# Side-chain changes in a minibinder against a DinB-like domain-containing protein

Target, a DinB-like domain-containing protein (possibly a single domain of it): MNQPTNVPEYWLRGPLTDPAGSGQTVPALLQPAAHALLQARDDIRHALVGFPDSALWVRPAGLASVGFHLQHIAGVQDRMLTYARHEALTDAQFAALKQEGHPTAGQDTVAALLDRLSQQTDRTLAALCQTDPATLPDFRPVGRAGLPSTVGGLLFHAAEHSMRHTGQLLVTAKVVGNG

Starting binder, 68 residues: MKKPKKVSEFDSIEEYKKFFKKEMKEKKEYVSKKTDGDPDNIAEVDNHEKIQLGLIEEPLKLYFEKKK

A model of the two together, with the target as the first chain:
């Protein structure tokens, strides 16, 4: 049970003390990002209880599908963490990006997609725990266009973008799952 | 010339901010050309700069205080 109906949202619960199970706490400056990541995961799991696999790829009004949002949330987290390490995306990461919105092996059921999201969320939380706050201003250009960013900005974006797509996912799941 | 990548490569907060704003100005000009000056895309680039600098303001101060 990740989110009972009467439990406060994460932003009201105070500092997380070992959210990744690594024995490390999340630095104070990254606590809001950690709260958002956990809230996104919990909201999605709750919203998709009973959601049929056959509806994963339905695009209401041509908008993005629930399957796309699940893949994209995990993918953005993975890519932002790679950029935060000052690394280029691998060929596998580019291929995964290109496949977002499409069923692929191991990504064609609600259960499989939720498991991938949960695993990625754990990796992102671990990265937050391992981040030295003194490195948050380190410069990180993003993508081939070289968008100026920082380690702190990338970690924030991973959480912010997850919540942005969670909101869209919740509405989409309602529309396509039972109206 | 290799672009700075770490806060340790700067002598001051002012030098860091000058560098970051210069990079953002170049990106803003690029976005303006690609989008025919669309105000929404330009505003997103301006907001990105403000968010990045705001998020790192305290870490920057702490870094340079410790460097003394």
């Amino acid at each position: 049970m990740n989110q009972p109906t009467n439990v406060p949202e994460y932003w009201l619960r105070g500092p997380l003390t070992d959210p990744a199970g690594s024995g490390q706490t999340v630095p104070a400056l990254l606590q809001p990002a950690a709260h958002a990541l956990l809230q996104a995961r919990d909201d999605i799991r709750h919203a998709l209880v009973g959601f049929p696999d056959s509806a994963l790829w339905v695009r209401p009004a041509g908008l993005a599908s629930v399957g796309f949002h699940l893949q994209h949330i995990a993918g953005v987290q993975d890519r932002m963490l790679t950029y935060a390490r000052h690394e280029a995306l691998t060929d596998a990461q580019f291929a995964a990006l290109k496949q977002e919105g499409h069923p692929t092996a191991g990504q064609d059921t609600v259960a499989a997609l939720l498991d991938r999201l949960s695993q990625q969320t754990d990796r992102t939380l671990a990265a937050l725990c391992q981040t030295d706050p003194a490195t948050l201003p380190d410069f990180r250009p993003v993508g081939r266009a070289g968008l100026p960013s920082t380690v702190g900005g990338l970690l924030f974006h991973a959480a912010e973008h997850s919540m942005r797509h969670t909101g869209q996912l919740l509405v989409t799941a309602k529309v396509v799952g039972n109206g | 010339m290799k672009k700075p990548k770490k806060v340790s490569e700067f002598d001051s907060i002012e030098e860091y901010k000058k560098f970051f704003k210069k990079e953002m100005k170049e990106k803003k000009e690029y976005v303006s050309k690609k989008t025919d000056g669309d105000p929404d895309n330009i505003a997103e680039v301006d907001n990105h700069e403000k968010i990045q600098l705001g998020l790192i303001e305290e870490p920057l101060k702490l870094y340079f205080e410790k460097k003394k």

The site centered on target residues P137 to T150, where two strand segments carry F139, L147 and P148. Helical target residues L29 and F156 completed a largely nonpolar surface, which the binder covered with an N-terminal loop and two helices. All structures and binding effects described here were computed, not measured.

Each design was made from the baseline, the best sequence up to that point. Changed residues are always the binder's.

## 1. F20Y

F20, in helix 1, rested against target F139, P148 and S149. Looking at F20Y, the predicted binding verdict was unfavorable. The variant had no reliable pose, but the added hydroxyl may have been costly to bury against a mostly nonpolar patch.

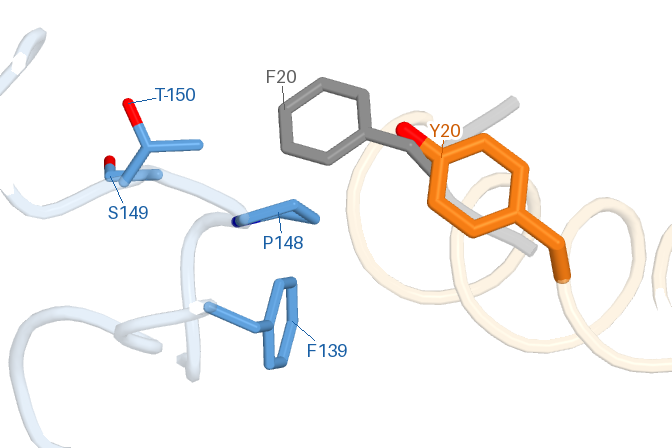
F20Y overlaid on the baseline pose near target F139, P148, S149 and T150, with the old side chain gray, the new one orange and target residues blue. In every panel, a dashed line is a polar contact in that particular model; some don't hold up in repeat predictions, and the text doesn't count them.

## 2. K5Y, F20L, L60F

Loop residue K5 touched target H86 and made backbone hydrogen bonds with F139 and R140. F20 lay on target F139, P148 and S149, and L60, in helix 2, on target P137. This variant was predicted to bind worse. It could not be placed with confidence, and the loss could not be assigned to any one change.

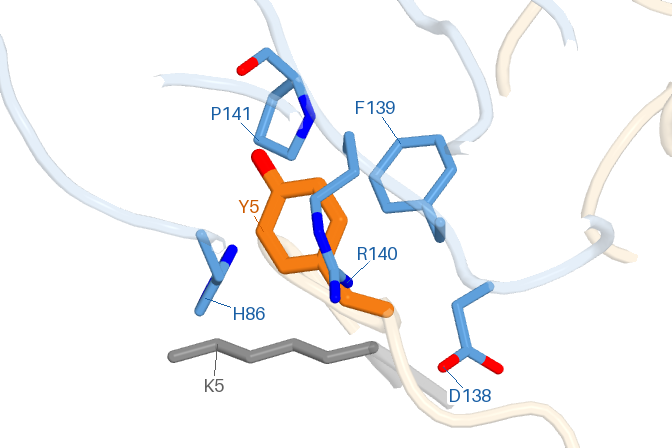
K5Y overlaid on the baseline pose near target H86, F139 and R140.

## 3. Y30R

Y30, in helix 1, had no persistent contact with the target. With Y30R, modelled binding suffered. No dependable pose emerged, and the contacts did not explain the result.

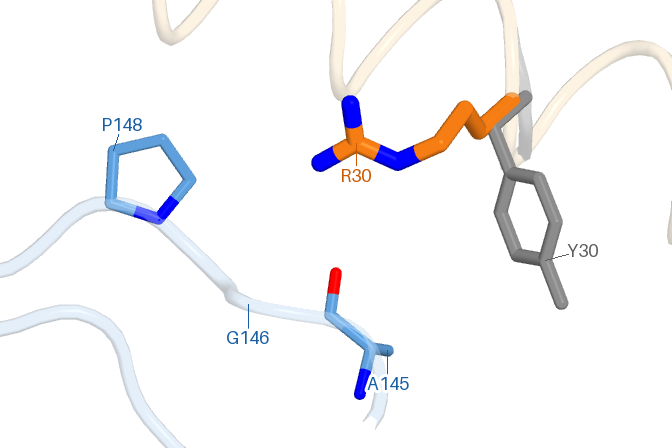
Y30R overlaid on the baseline pose near target A145, G146 and P148.

## 4. K6H, K27V, L55H

K6 in the loop touched target D138, K27 in helix 1 lay along target L147 and P148, and L55 in helix 2 met target F156. For these changes, the computed verdict was unfavorable, and the pose was uncertain. A short valine or a more polar histidine at 55 could have weakened nonpolar packing, but neither was tested alone.

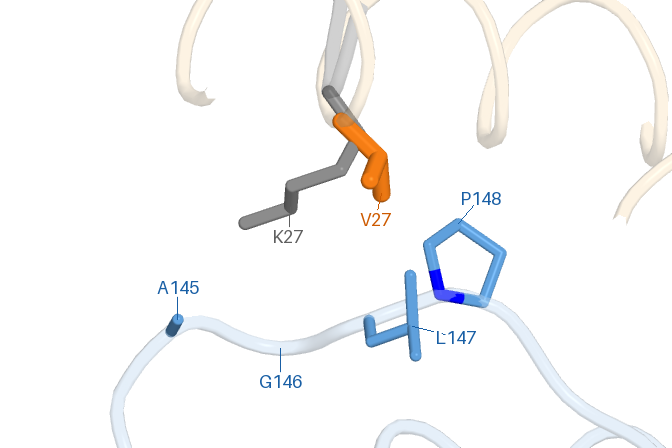
K27V overlaid on the baseline pose beside target A145 to P148.

## 5. K5R

K5 sat against target H86, with backbone hydrogen bonds to target F139 and R140. The K5R variant was predicted to bind the target worse. Arginine preserved the positive charge, and without a trustworthy pose the cause stayed unclear.

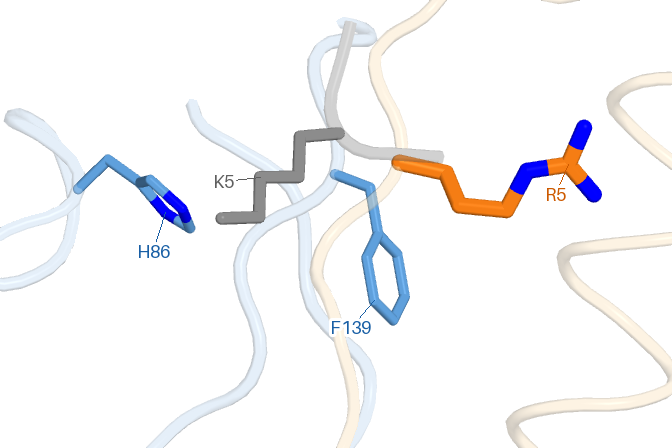
K5R overlaid on the baseline pose near target H86 and F139.

## 6. M24Y

M24, in helix 1, leaned on target P148. On changing it to tyrosine, predicted binding suffered, and the starting sequence remained the baseline. The placement was unresolved, though a rigid ring may have fitted this spot less easily than flexible methionine.

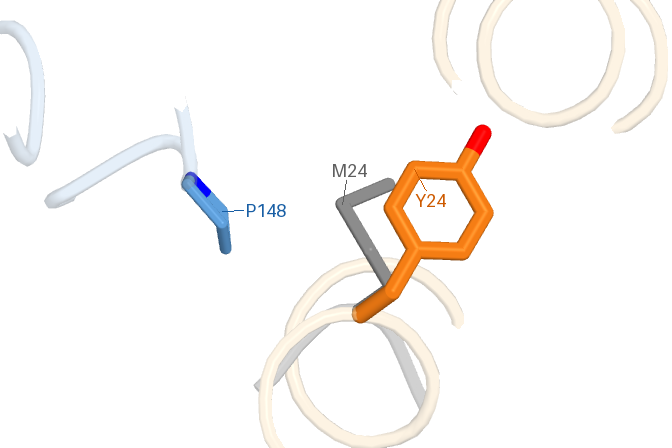
M24Y overlaid on the baseline pose beside target P148.

## 7. K27F

K27 lay across target L147 and P148. Looking at K27F, the predicted verdict was strongly favorable, and this design became the baseline.

F27 kept those contacts and extended over target A145 and G146, while binder Y30 came to rest on A145. This stretch of the target offers nonpolar side chains and flat backbone, with no acidic partner for lysine. A phenyl ring probably covered it more fully without burying a charge.

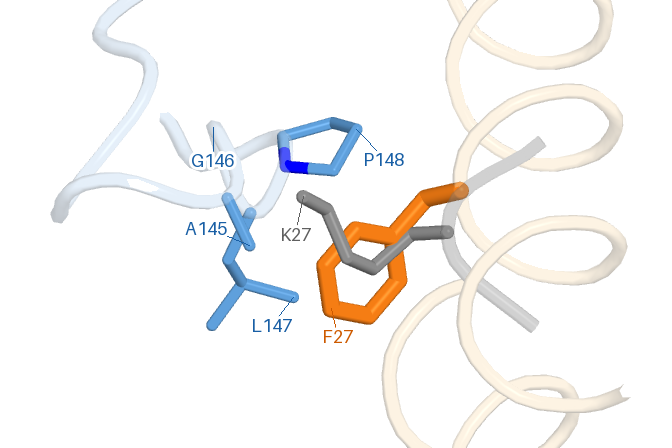
K27F with target A145, G146, L147 and P148.

## 8. K5F, I56R, P59V

In this baseline, K5 made a backbone-to-backbone hydrogen bond with target F139. In helix 2, I56 contacted target P137 and T150, and P59 nestled against target L29, L136 and P137. The variant was predicted to bind far worse, and no reliable pose was found. Putting a charged arginine where isoleucine had packed was a plausible cause, although the other changes may have contributed.

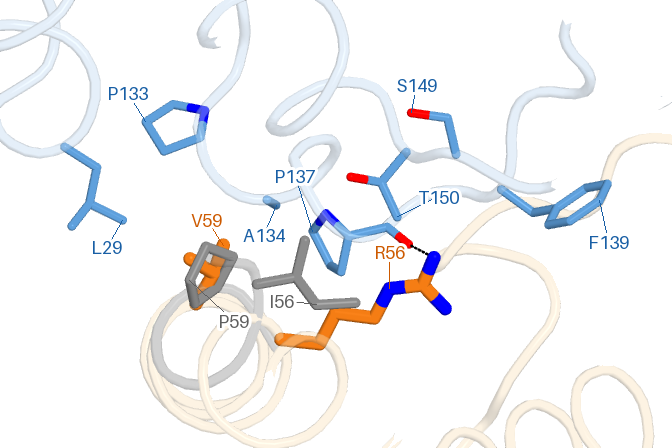
P59V and I56R among target residues including L29, P137, F139 and T150.

## 9. M24Y

M24 still touched target P148, now with F27 about a helical turn away. With M24Y in this background, computed binding again suffered.

Y24 stayed on target P148 and hydrogen-bonded to its backbone. However, binder F20 lost contact with target F139 and P148, and binder E23 came away from P148. The ring seemed to gain its hydrogen bond at the expense of its neighbors' packing.

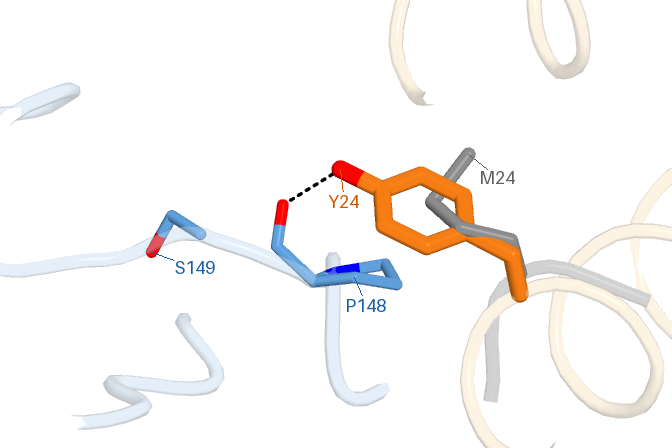
M24Y with target P148 and S149.

## 10. V7Y, M24W, H48K

Loop residue V7 touched target P137 and made a backbone hydrogen bond to D138, and M24 met target P148. H48, in helix 2, lay against target L147 and hydrogen-bonded to the P148 backbone. For this set, the predicted verdict was strongly unfavorable.

The binder had no well-defined placement. Larger rings at 7 and 24 may have crowded the interface, and lysine may have been a poor substitute for the compact histidine, but these effects were not separable.

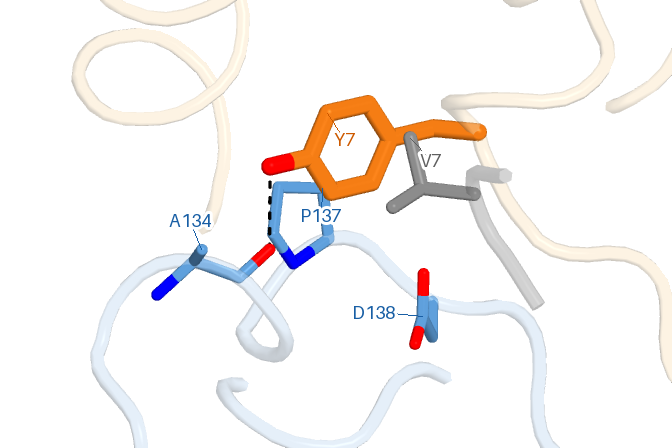
V7Y with target A134, P137 and D138.

## 11. Y16F, E23S, Y30F

Along helix 1, Y16 touched target P137 and hydrogen-bonded to its backbone, E23 lay on target F139 and P148, and Y30 met target A145. This variant was predicted to bind about the same, and its changes were not carried forward.

Each new side chain kept its packing partners, while the Y16 hydrogen bond disappeared, as did a contact between binder Y63 and target A134. The tyrosine hydroxyls and the glutamate charge thus appeared dispensable, unless opposing effects had canceled.

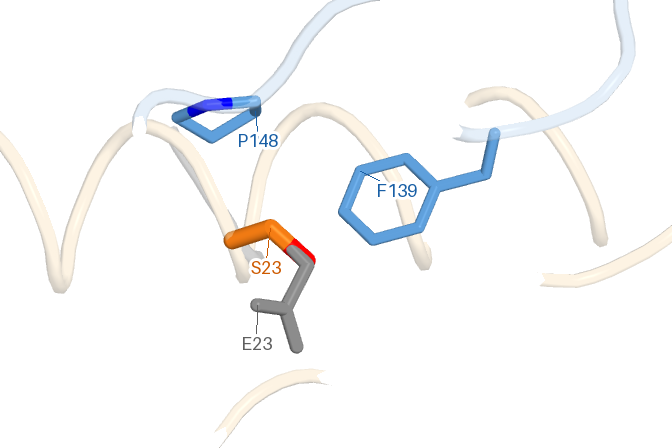
E23S with target F139 and P148.

## 12. E9D, I13P, F27A

E9 in the loop and I13 in helix 1 made no lasting target contact, whereas F27 covered target A145 to P148. With these changes, modelled binding suffered.

A27 reached only target L147. Binder M24 and Y30 picked up target L147 and R144, respectively, but Y16 lost its packing against target P137, and Y63 left target A134. Removal of the ring was a likely cause, consistent with design 7, though proline could also have disturbed helix 1.

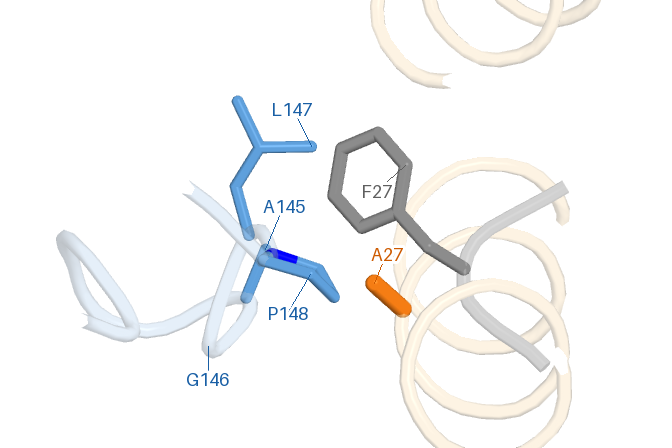
F27A with target A145, G146, L147 and P148.

## 13. E58L

E58, in helix 2, did not engage the target consistently. Looking at E58L, the computed verdict was favorable, and the change joined K27F in the baseline.

L58 reached target L29, which binder P59 also touched, while the contact between binder Y63 and target A134 was lost. Leucine probably extended the nonpolar face of helix 2 over a spot that offered glutamate little.

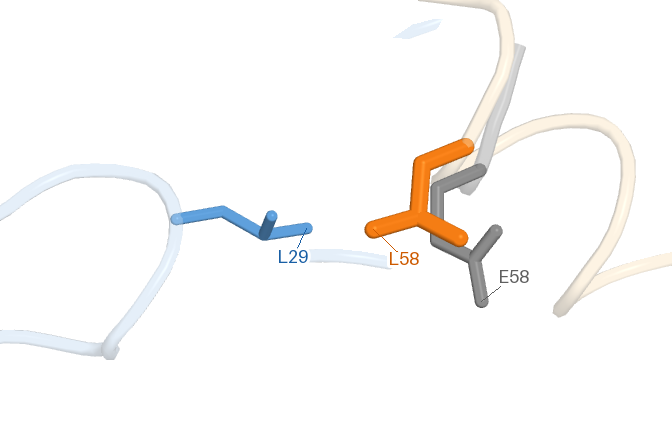
E58L with target L29.

## 14. E23Y

E23 rested on target F139 and P148. The E23Y variant was predicted to bind worse and was set aside. Y23 touched the same residues, so the contacts did not account for the drop. Since serine had been tolerated in design 11, added bulk may have been the difficulty.

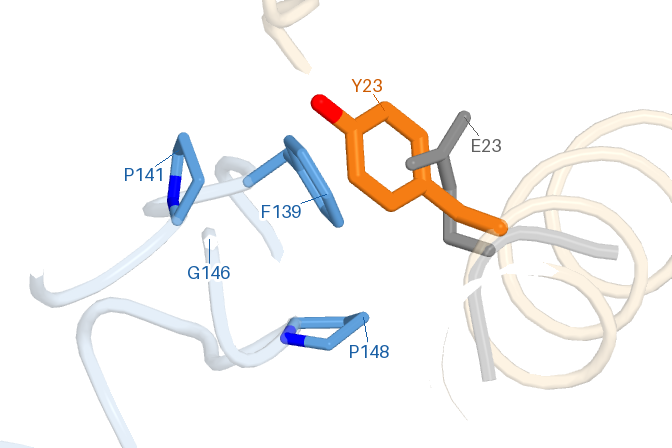
E23Y with target F139, P141, G146 and P148.

## 15. K3T, K5R, N41A

In the loop, K3 only grazed target F139 and P141, and K5 paired with the backbone of target F139. N41, in helix 2, had no regular target partner. With these changes, predicted binding improved, and all were kept.

R5 retained the backbone hydrogen bond and added packing against target F139. T3 remained marginal, and A41 made no stable contact. Arginine lying against the aromatic ring may have helped, as may alanine's preference for helices. However, K5R alone had fared worse in the starting background, so the gain could be credited only to the combination.

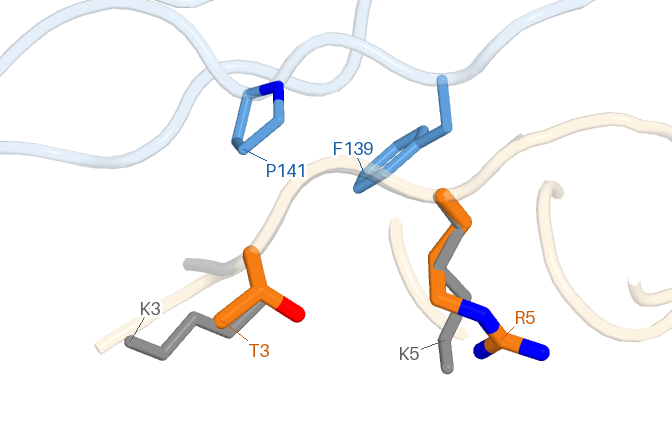
K5R and K3T with target F139 and P141.

## The resulting binder and what the target favors

Design 15 ranked best overall. It carried K3T, K5R, K27F, N41A and E58L, and was predicted to bind far better than the start, with a confidently modelled interface.

Final sequence: MKTPRKVSEFDSIEEYKKFFKKEMKEFKEYVSKKTDGDPDAIAEVDNHEKIQLGLIELPLKLYFEKKK

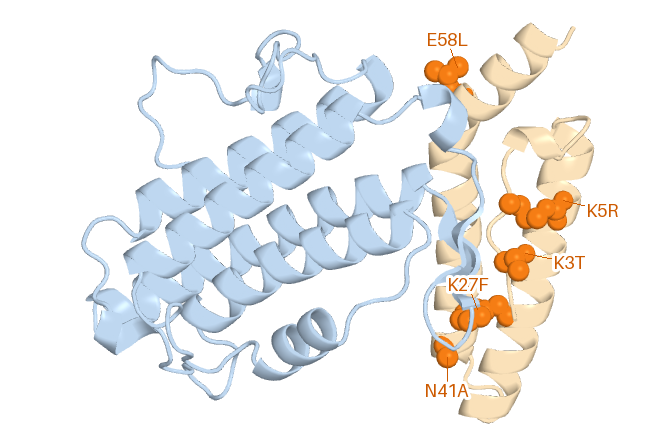
The whole final complex, with the target pale blue, the binder pale orange and side chains that differ from the start as orange spheres.

The predictions favored nonpolar coverage at two places: a phenyl ring at binder position 27, over target A145 to P148, and a leucine at 58, against target L29. Binder F19, F20 and M24 covered the patch formed by target F139 and P148. Nonpolar L55, I56, P59 and L60 lined helix 2 against the surface around target P137 and F156, though these were changed only in combinations.

Polar recognition relied largely on backbone. Binder H48 and Q52 hydrogen-bonded to the main chain of target P148 and T150, and loop positions 5 and 7 made backbone hydrogen bonds with target F139 and D138. Arginine at 5 was favored only in context, while phenylalanine at 16 and 30 and serine at 23 were tolerated together.

The predictions disfavored tyrosine at 20, 23 and 24, so aromatic bulk was no general remedy. They also disfavored arginine at 30 in the starting background and, less conclusively, small residues at 27 or positive charges at 48 and 56. Overall, they favored extending nonpolar contact onto neighboring target surface while leaving the already packed center undisturbed.